# Design review: a nanobody against Fervidobacterium nodosum acylphosphatase

The target is acylphosphatase from Fervidobacterium nodosum, a small enzyme that hydrolyses acyl phosphates. The site spans several strands and their neighbouring loops, where hydrophobic side chains lie among charged ones.

Target sequence: MLEVWKKWNVRGVVQGVGFRHFVKNVARAIGVRGYVKNEDDGSVTIVAGGNDEQIKELFRRIMEGNGWSYISDYDEIDLPKQEYKDFHVEF

The binder is a 118-residue nanobody (VHH) with this starting sequence: EVQLVESGGGLVQPGGSLTLSCAASGSISSTDIMAWYRQAPGKKRELVAGITSDGIPEYADSVKGRFTISRDNAKNSVYLQMNSLRAEDTAVYYCAVISRSGYPEIHWGQGTLVTVSS

In silico complex, binder last:
Amino acid sequence: MLEVWKKWNVRGVVQGVGFRHFVKNVARAIGVRGYVKNEDDGSVTIVAGGNDEQIKELFRRIMEGNGWSYISDYDEIDLPKQEYKDFHVEF
Amino acid sequence: EVQLVESGGGLVQPGGSLTLSCAASGSISSTDIMAWYRQAPGKKRELVAGITSDGIPEYADSVKGRFTISRDNAKNSVYLQMNSLRAEDTAVYYCAVISRSGYPEIHWGQGTLVTVSS
């Protein structure tokens, strides 16, 4: 088994609060590959790849937030395998 | 802009077969993945199968051994051969291109209905 790849778009108080750096640090600690990026509409996109347990743990941590972020809504879709080797913040 | 047109959906009995086709127009990058998703009423849209431009497929566990994805890059087309169909395969099937305009973006077709019923 087998990698799981997800794309999330999260909305709320998610930009300008250290959220992307928080997501990167958590993802790297868990071993999840992918990226996090601010979108022009104020949302944040997260692409994440790992095994099922890793992806569930990352999502749980993202939804808990870093103490400054607040997620009011999100979208989730499965992706076919992506080719990221690490987890990066994209600007 | 990518435009996707699906065909091949219909009503089929359990154990039967269907072939779905999807033609893409517009710009498709050499890094783009073509894929089939499906959505049953009241359920999340799920990835069924994907295929890279060099022809490497992947499948959801629920369809492995029954479905085969293939791709014709010259025609910008993707196909899904569905065999041994079951009632739980009933869904609207969506063609997708996962393309990069810097980062993965999903472009959707309109969908084609597959109904598996006695």

Nothing here is measured; all structures and binding outcomes are computational predictions. Numbering runs sequentially along each chain rather than following an antibody scheme.

At the start, binder Ile33 (CDR1), Leu47 (framework), Glu58 (CDR2) and Ile98 (CDR3) gather around target Pro80. The binder's framework Tyr37 and Trp108 rest against target Ile77, and its Lys44 forms a salt bridge with target Glu76. In CDR3, Tyr103 lies against target Tyr35, Lys37 and Glu90, Pro104 makes a backbone hydrogen bond to target Lys7, and Ile106 meets target Ile77 and Leu79. This design is the first lead, and every edit is made in the binder.

## 1. Positions 58 and 106

Glu58→Gln/Ile106→Glu produces tighter predicted binding than the starting design. Gln58 keeps both the contact with target Pro80 and the hydrogen bond to the target Lys81 backbone. Glu106 trades hydrophobic contact with target Ile77 and Leu79 for a salt bridge to target Lys7. That charge pair may explain the gain, although neither edit is tested alone. Both carry forward.

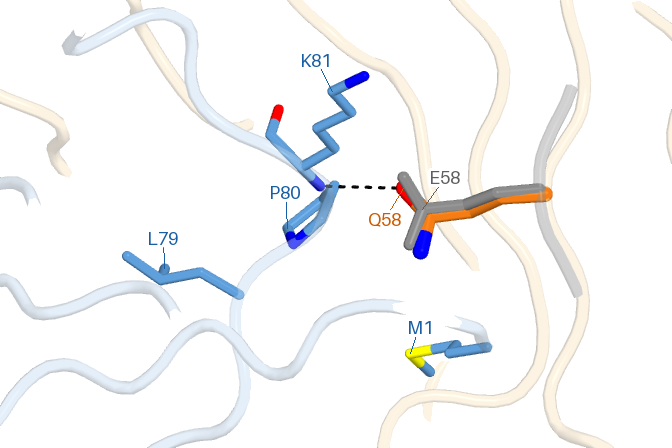
Glu58→Gln beside target Leu79, Pro80 and Lys81, with the old side chain in gray, the new one in orange and target residues in blue. Each close-up shows one of several predicted models, with close polar atoms joined by dashes; the text goes by what most predictions agree on, which may be fewer bonds.

## 2. Positions 33, 103 and 104

Carrying Ile33→Leu/Tyr103→Arg/Pro104→Phe, the modelled complex appears far less stable than the current lead. Leu33 still meets target Pro80. Arg103 loses the tyrosine's packing and its hydrogen bond to target Glu90, and places a positive charge near target Lys37, which probably repels it. Phe104 touches target Lys7, Val47 and Leu79 but lacks the backbone bond to that lysine. The lead is unchanged.

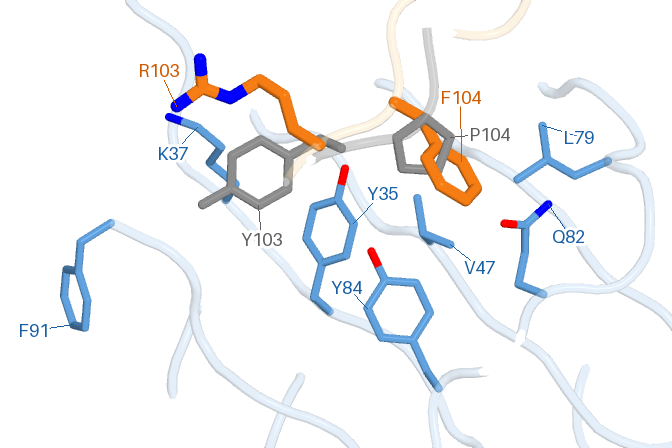
Pro104→Phe and Tyr103→Arg among target Tyr35, Lys37, Val47 and Leu79.

## 3. Positions 58, 102 and 104

Following Gln58→Glu/Gly102→Asn/Pro104→Asn, the complex is predicted to be more stable. Glu58 returns with the same contacts, and Asn102 in CDR3 finds no lasting partner. Asn104 keeps the backbone bond to target Lys7 and the contact with Leu79, and its amide hydrogen-bonds to target Tyr35 and Gln82, which proline could only lean against. Satisfying these polar groups is a plausible source of the gain.

Elsewhere, binder Tyr37 and Leu47 add contacts with target Asp78, binder Tyr103 swaps its hydrogen bond to target Glu90 for a backbone bond to target Tyr35, and binder Arg100 loses a salt bridge to target Glu83. This variant becomes the current lead.

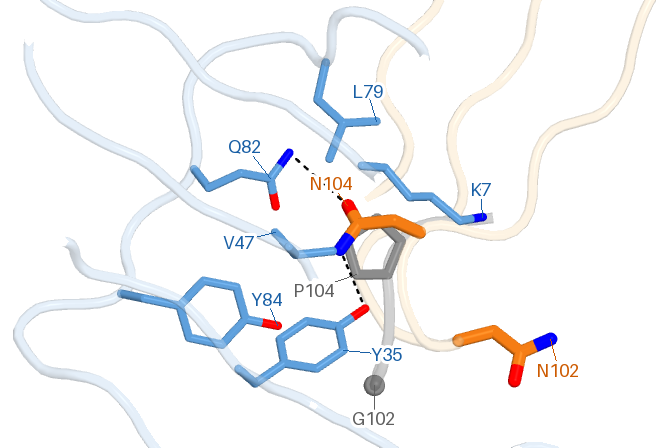
Pro104→Asn and Gly102→Asn with target Lys7, Tyr35, Leu79, Gln82 and Tyr84.

## 4. Positions 100 and 103

Set against the current lead, the Arg100→Lys/Tyr103→Trp variant is predicted to bind far worse. Lys100 in CDR3 loses the arginine's contact with target Gln82. Trp103 only grazes target Lys7, giving up target Tyr35, Lys37 and Glu90, which suggests that the double ring fits poorly there. Neither edit is kept.

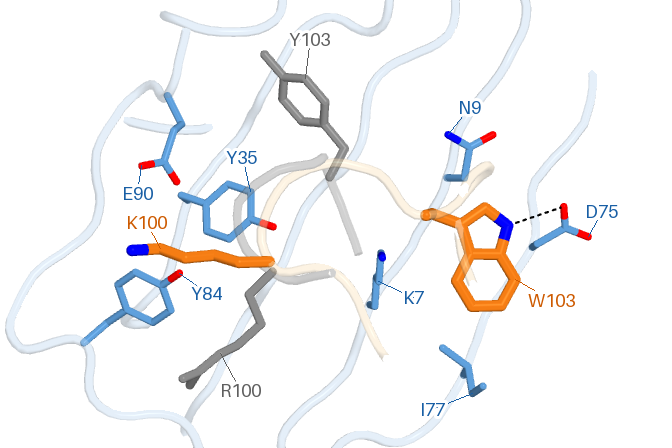
Tyr103→Trp and Arg100→Lys with target Lys7, Tyr35, Tyr84 and Glu90, the old binder overlaid on the new pose.

## 5. Positions 103 and 106

The prediction marks Tyr103→Asp/Glu106→Asp as strongly affinity-reducing. Asp103 might seem a natural partner for target Lys37, but it hardly reaches it, and the ring's contacts vanish. The shorter Asp106 keeps the salt bridge to target Lys7 but no longer lies against it or target Ile77. Binder Asn102 gains a backbone bond to target Lys37, while Asn104 loses its own to target Lys7. Charge apparently cannot replace close fit here, and the lead stands.

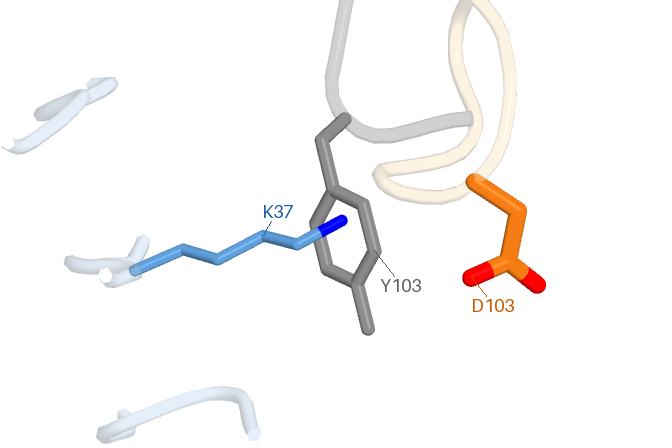
Tyr103→Asp near target Lys37, with the old binder superimposed on the new pose.

## 6. Positions 33, 104 and 106

For Ile33→Tyr/Asn104→Phe/Glu106→Gln, the predicted outcome is a large loss of affinity. The binder cannot be placed reliably, so its new contacts are unknown. Chemically, the edits add bulk beside target Pro80, remove the amide that bonds to target Tyr35 and Gln82, and neutralise the partner of target Lys7. Any of these could contribute, and none is retained.

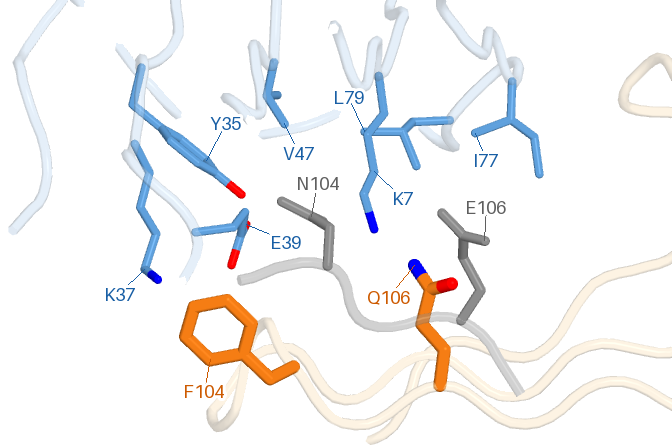
Asn104→Phe and Glu106→Gln laid onto the earlier design's pose, near target Lys7, Tyr35, Ile77 and Leu79.

## 7. Positions 104 and 106

Compared with the current lead, Asn104→Ala/Glu106→Trp produces much looser predicted binding. No dependable arrangement of the complex emerges. Alanine cannot make the side-chain bonds to target Tyr35 and Gln82, and tryptophan cannot form the salt bridge to target Lys7, so CDR3 may lose two anchors at once. Both edits are dropped.

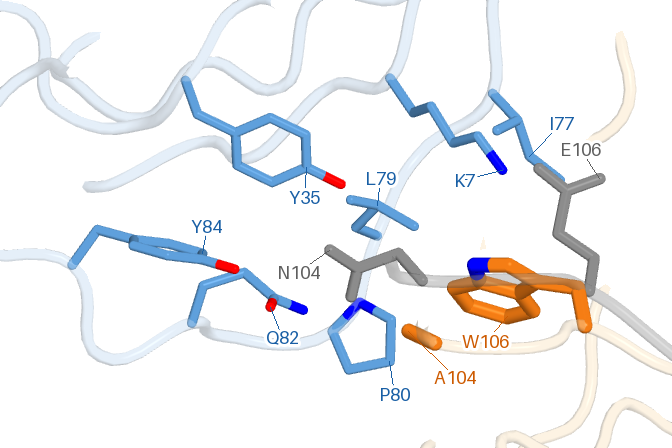
Asn104→Ala and Glu106→Trp placed on the earlier design's pose, with target Lys7, Tyr35, Ile77 and Gln82.

## 8. Positions 98, 104 and 106

With Ile98→Leu/Asn104→Ser/Glu106→Ile, the computed complex appears much less stable than the current lead. Leu98 stays on target Pro80, and Ile106 keeps target Ile77 while giving up the salt bridge. Ser104 retains the backbone bond to target Lys7 but bonds to target Glu39 in place of Tyr35 and Gln82. Binder Tyr103 also trades target Lys37 for Tyr84, which suggests that the loop sits differently. The lead stays as it is.

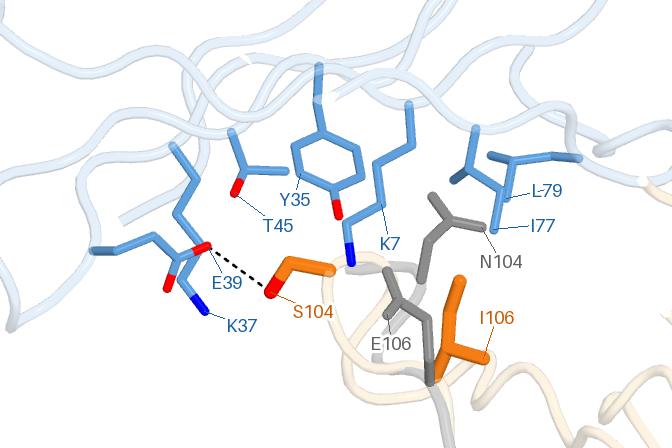
Asn104→Ser and Glu106→Ile with target Lys7, Tyr35, Glu39 and Ile77, the old binder overlaid on the new pose.

## 9. Positions 103 and 106

After Tyr103→Phe/Glu106→Ile, the complex is predicted to be more stable. Phe103 keeps the backbone bond to target Tyr35 and the packing against target Tyr35, Lys37 and Glu90, so the hydroxyl looks dispensable. Ile106, the starting residue, rests on target Ile77 with no salt bridge, and the added contacts with target Asp78 lapse. Since no contact is gained, the reason is uncertain; burying fewer polar groups may help. Both edits enter the current lead.

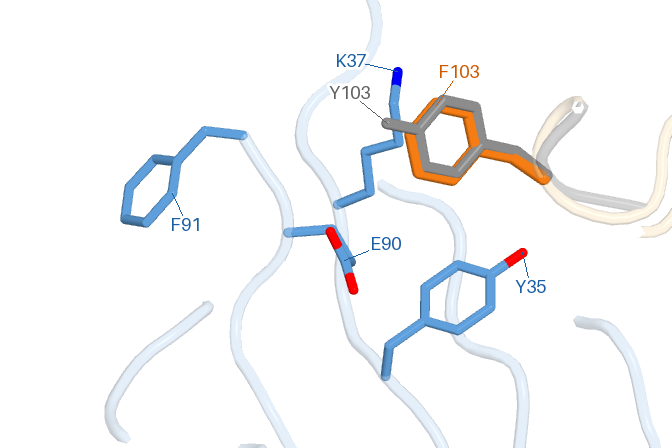
Tyr103→Phe beside target Tyr35, Lys37, Glu90 and Phe91.

## 10. Positions 98 and 100

The Ile98→Phe/Arg100→Lys variant is judged far worse than the current lead in predicted binding. Phe98 reaches target Leu79 as well as Pro80, while Lys100 loses a faint contact with target Gln82 and Glu83. Binder Phe103 parts from target Lys37, and binder Asn104 from target Tyr35 and Leu79. The larger residue at 98 may win its contact by displacing its neighbours. Neither edit carries forward.

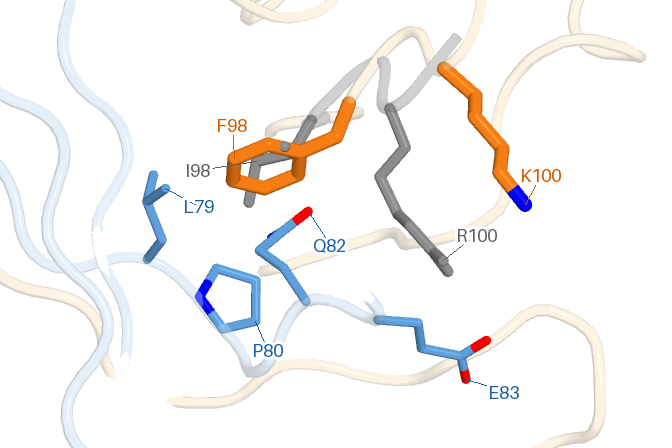
Ile98→Phe and Arg100→Lys along target Leu79, Pro80, Gln82 and Glu83.

## 11. Positions 98 and 103

Ile98→Leu/Phe103→Tyr is computed to be strongly affinity-reducing. Leu98 still touches target Pro80, and Tyr103 has the same partners as phenylalanine, so the contacts do not explain the loss. Earlier leads accommodate Tyr103, which casts some suspicion on the altered branching at 98, though that edit is not isolated. The lead holds.

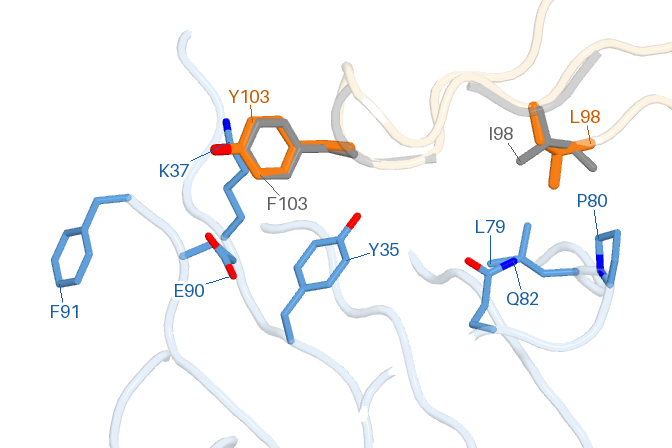
Phe103→Tyr and Ile98→Leu with target Tyr35, Lys37, Pro80 and Glu90.

## 12. Positions 33, 58 and 105

The expected result of Ile33→Gln/Glu58→Trp/Glu105→Asp is a large loss of affinity. Gln33 stays against target Pro80 and adds hydrogen bonds to target Gln82 and the Lys81 backbone, while binder Asn104 gains target Val47 and Tyr84. Asp105 in CDR3 only brushes target Lys7, as glutamate does. Trp58, however, loses hold of target Pro80 and Lys81. That loss, or the cost of burying a polar group at 33, may outweigh the new bonds. The variant is set aside.

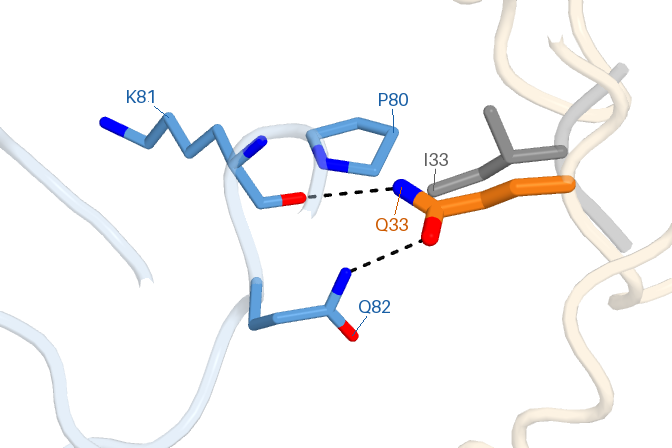
Ile33→Gln next to target Pro80, Lys81 and Gln82.

## 13. Positions 31 and 33

Thr31→Ile/Ile33→Leu in CDR1 produces far looser predicted binding than the current lead. Position 31 has no stable target contact before or after, and position 33 meets target Pro80 either way. The contacts leave the result unexplained, although a change in loop shape or in fit against the proline is possible. Neither edit is kept.

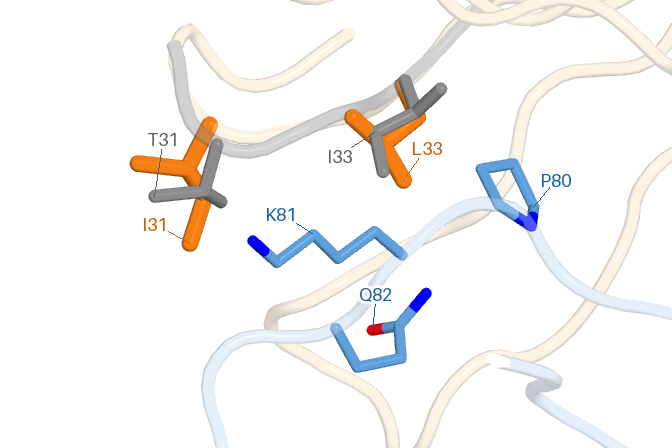
Ile33→Leu and Thr31→Ile with target Pro80, Lys81 and Gln82.

## 14. Positions 33 and 98

Carrying Ile33→Val/Ile98→Ala, the modelled complex appears far less stable than the current lead. Both isoleucines press against target Pro80 in the lead, whereas the variant has no trustworthy placement. Shortening the two together probably leaves the proline poorly enclosed. The lead keeps both isoleucines.

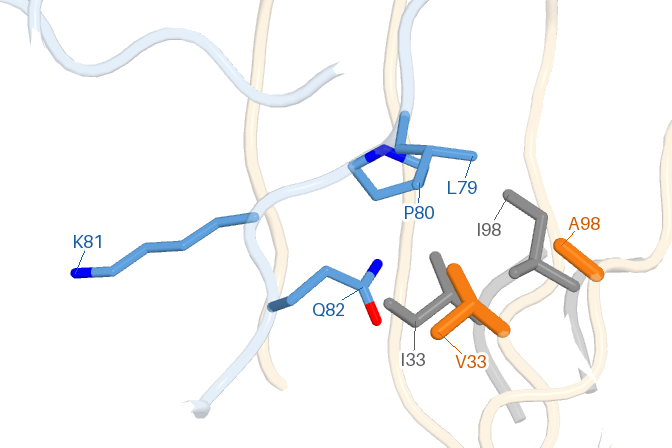
Ile33→Val and Ile98→Ala with target Leu79, Pro80, Lys81 and Gln82.

## 15. Positions 100 and 103

Following Arg100→Gly/Phe103→Tyr, the complex is predicted to be much less stable. Gly100 skims target Tyr84 rather than Gln82 and Glu83. Tyr103 keeps the ring's contacts and adds a hydrogen bond to the target Phe91 backbone, and binder Asn104 gains target Val47 and Tyr84. These contacts do not account for the loss; glycine may make CDR3 too flexible, or the hydroxyl may be costly to bury. The lead is unchanged.

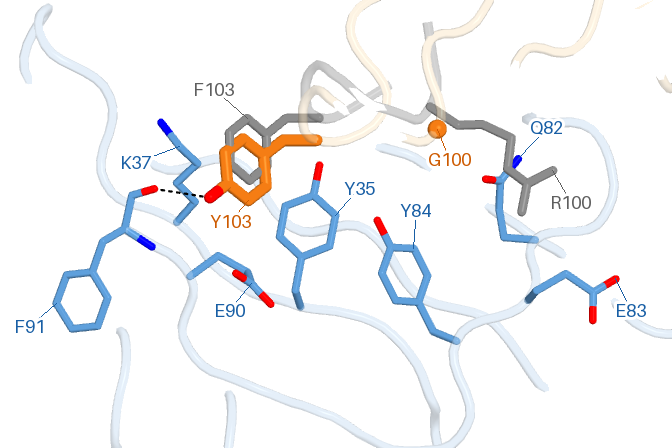
Phe103→Tyr and Arg100→Gly among target Tyr35, Lys37, Glu83, Tyr84 and Phe91.

## 16. Positions 58, 98 and 103

Weighed against the current lead, Glu58→Trp/Ile98→Phe/Phe103→Trp is predicted to bind far worse. Its position on the target is unresolved. The edits enlarge two side chains around target Pro80 and another against target Tyr35, so crowding is a reasonable inference. Each also appears in an earlier unfavourable variant, though never alone. None is adopted.

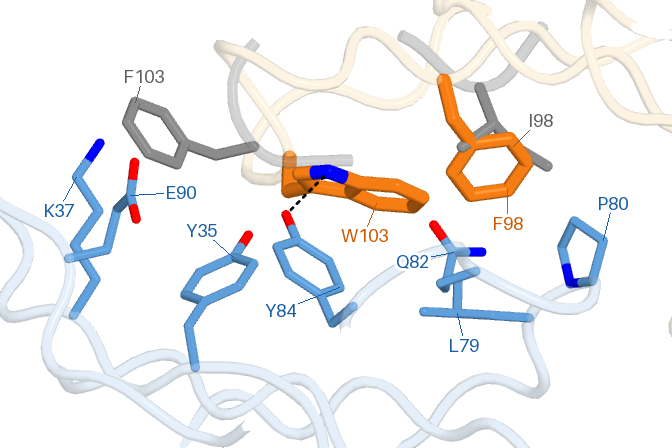
Phe103→Trp and Ile98→Phe with target Tyr35, Lys37, Leu79, Pro80 and Glu90.

## 17. Positions 58 and 104

The prediction classes Glu58→Val/Asn104→Trp as strongly affinity-reducing. There is no reliable model of the new contacts. Valine's side chain cannot hydrogen-bond to the target Lys81 backbone, and tryptophan is probably too large to take asparagine's place by target Tyr35, Leu79 and Gln82. The lead stands.

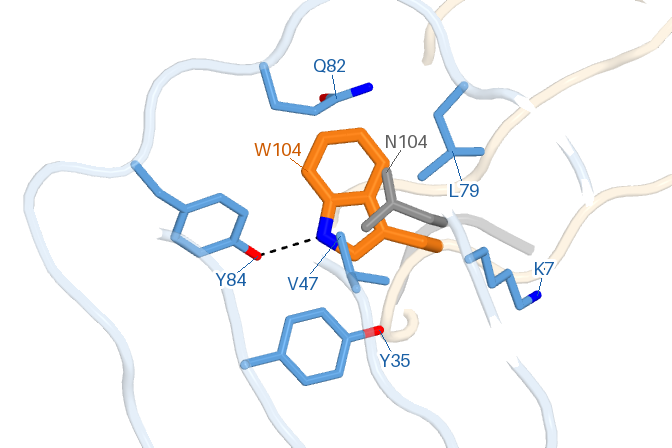
Asn104→Trp with target Lys7, Tyr35, Leu79 and Gln82.

## 18. Positions 33, 58 and 103

For Ile33→Leu/Glu58→Leu/Phe103→Asp, a large loss of affinity is predicted. The binding geometry is too uncertain to read. Leu58 lacks a group to bond with the target Lys81 backbone, Leu33 reshapes a partner of target Pro80, and Asp103 puts an acid where a ring lay beside target Glu90. Their effects cannot be separated, and all are discarded.

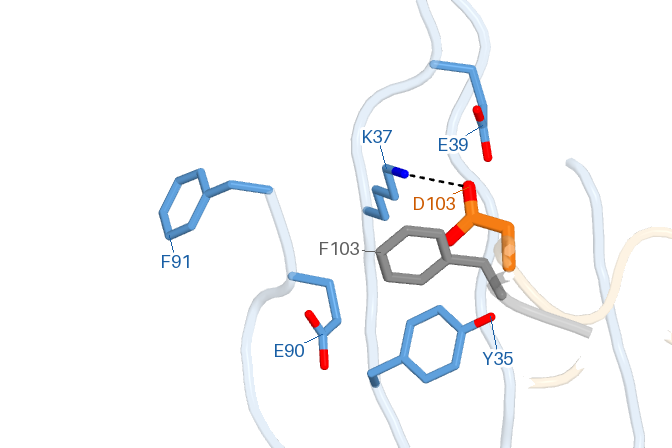
Phe103→Asp with target Tyr35, Lys37, Glu39 and Glu90.

## 19. Positions 58 and 103

Glu58→Asp/Phe103→Ala produces looser predicted binding than the current lead. Asp58 keeps the hydrogen bond to the target Lys81 backbone but no longer covers target Pro80. Ala103 makes backbone bonds to target Lys7 and Tyr35 while losing the ring's packing. Reduced packing plausibly causes the decline, and the hydrogen bonds may limit it. The drop is milder than in variants with Arg, Asp or Trp at 103, so lost ring contacts alone may not explain those. Neither edit is kept.

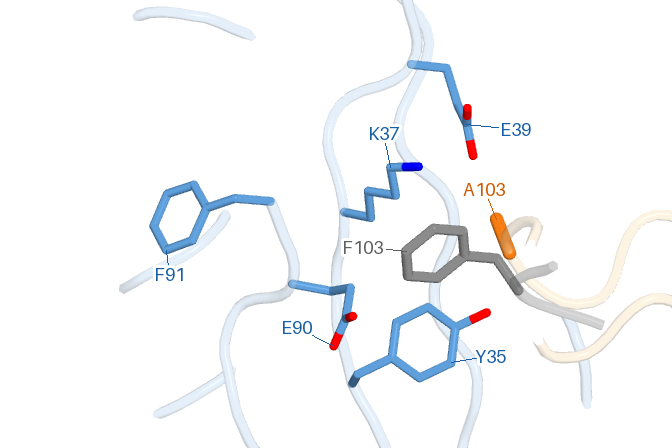
Phe103→Ala beside target Tyr35, Lys37, Glu90 and Phe91.

## The resulting design

The best design overall is variant 9: EVQLVESGGGLVQPGGSLTLSCAASGSISSTDIMAWYRQAPGKKRELVAGITSDGIPEYADSVKGRFTISRDNAKNSVYLQMNSLRAEDTAVYYCAVISRSNFNEIHWGQGTLVTVSS

It differs from the start by Gly102→Asn/Tyr103→Phe/Pro104→Asn, with positions 58 and 106 back at their original residues. It is predicted to bind far better than the starting design, and its interface is modelled with confidence.

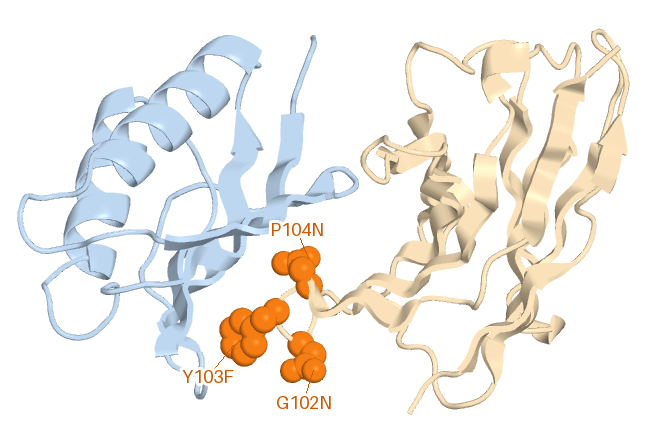
The whole final complex, with the target in pale blue, the binder in pale orange and the side chains that differ from the start as orange spheres.

## What this target wants from a binder

The predictions favour a close fit around target Pro80, supplied by binder Ile33, Leu47, Glu58 and Ile98. Every variant that replaces either isoleucine fares much worse, even with leucine, although always alongside other edits. Position 58 appears to need both reach and polarity, since Glu and Gln each cover the proline and bond to the target Lys81 backbone.

In CDR3, they favour a single aromatic ring at 103 against target Tyr35, Lys37 and Glu90, with Phe in the best design. At 104 they favour Asn, whose backbone bonds to target Lys7 while its amide engages target Tyr35 and Gln82. Position 106 can take Glu paired with target Lys7, but the best design uses Ile, which joins binder Tyr37 and Trp108 on target Ile77. Binder Arg100 seems worth keeping despite its light contact, while Asn102 has no demonstrated role of its own.

The predictions disfavour variants with charge or tryptophan at 103, bulky aromatics at 33, 58, 98 or 104, or shortened side chains around target Pro80. Because edits come in groups, these are patterns rather than isolated effects. Several variants add hydrogen bonds and still lose predicted affinity, so preserving the fit around target Pro80 and Tyr35 looks more useful than adding contacts.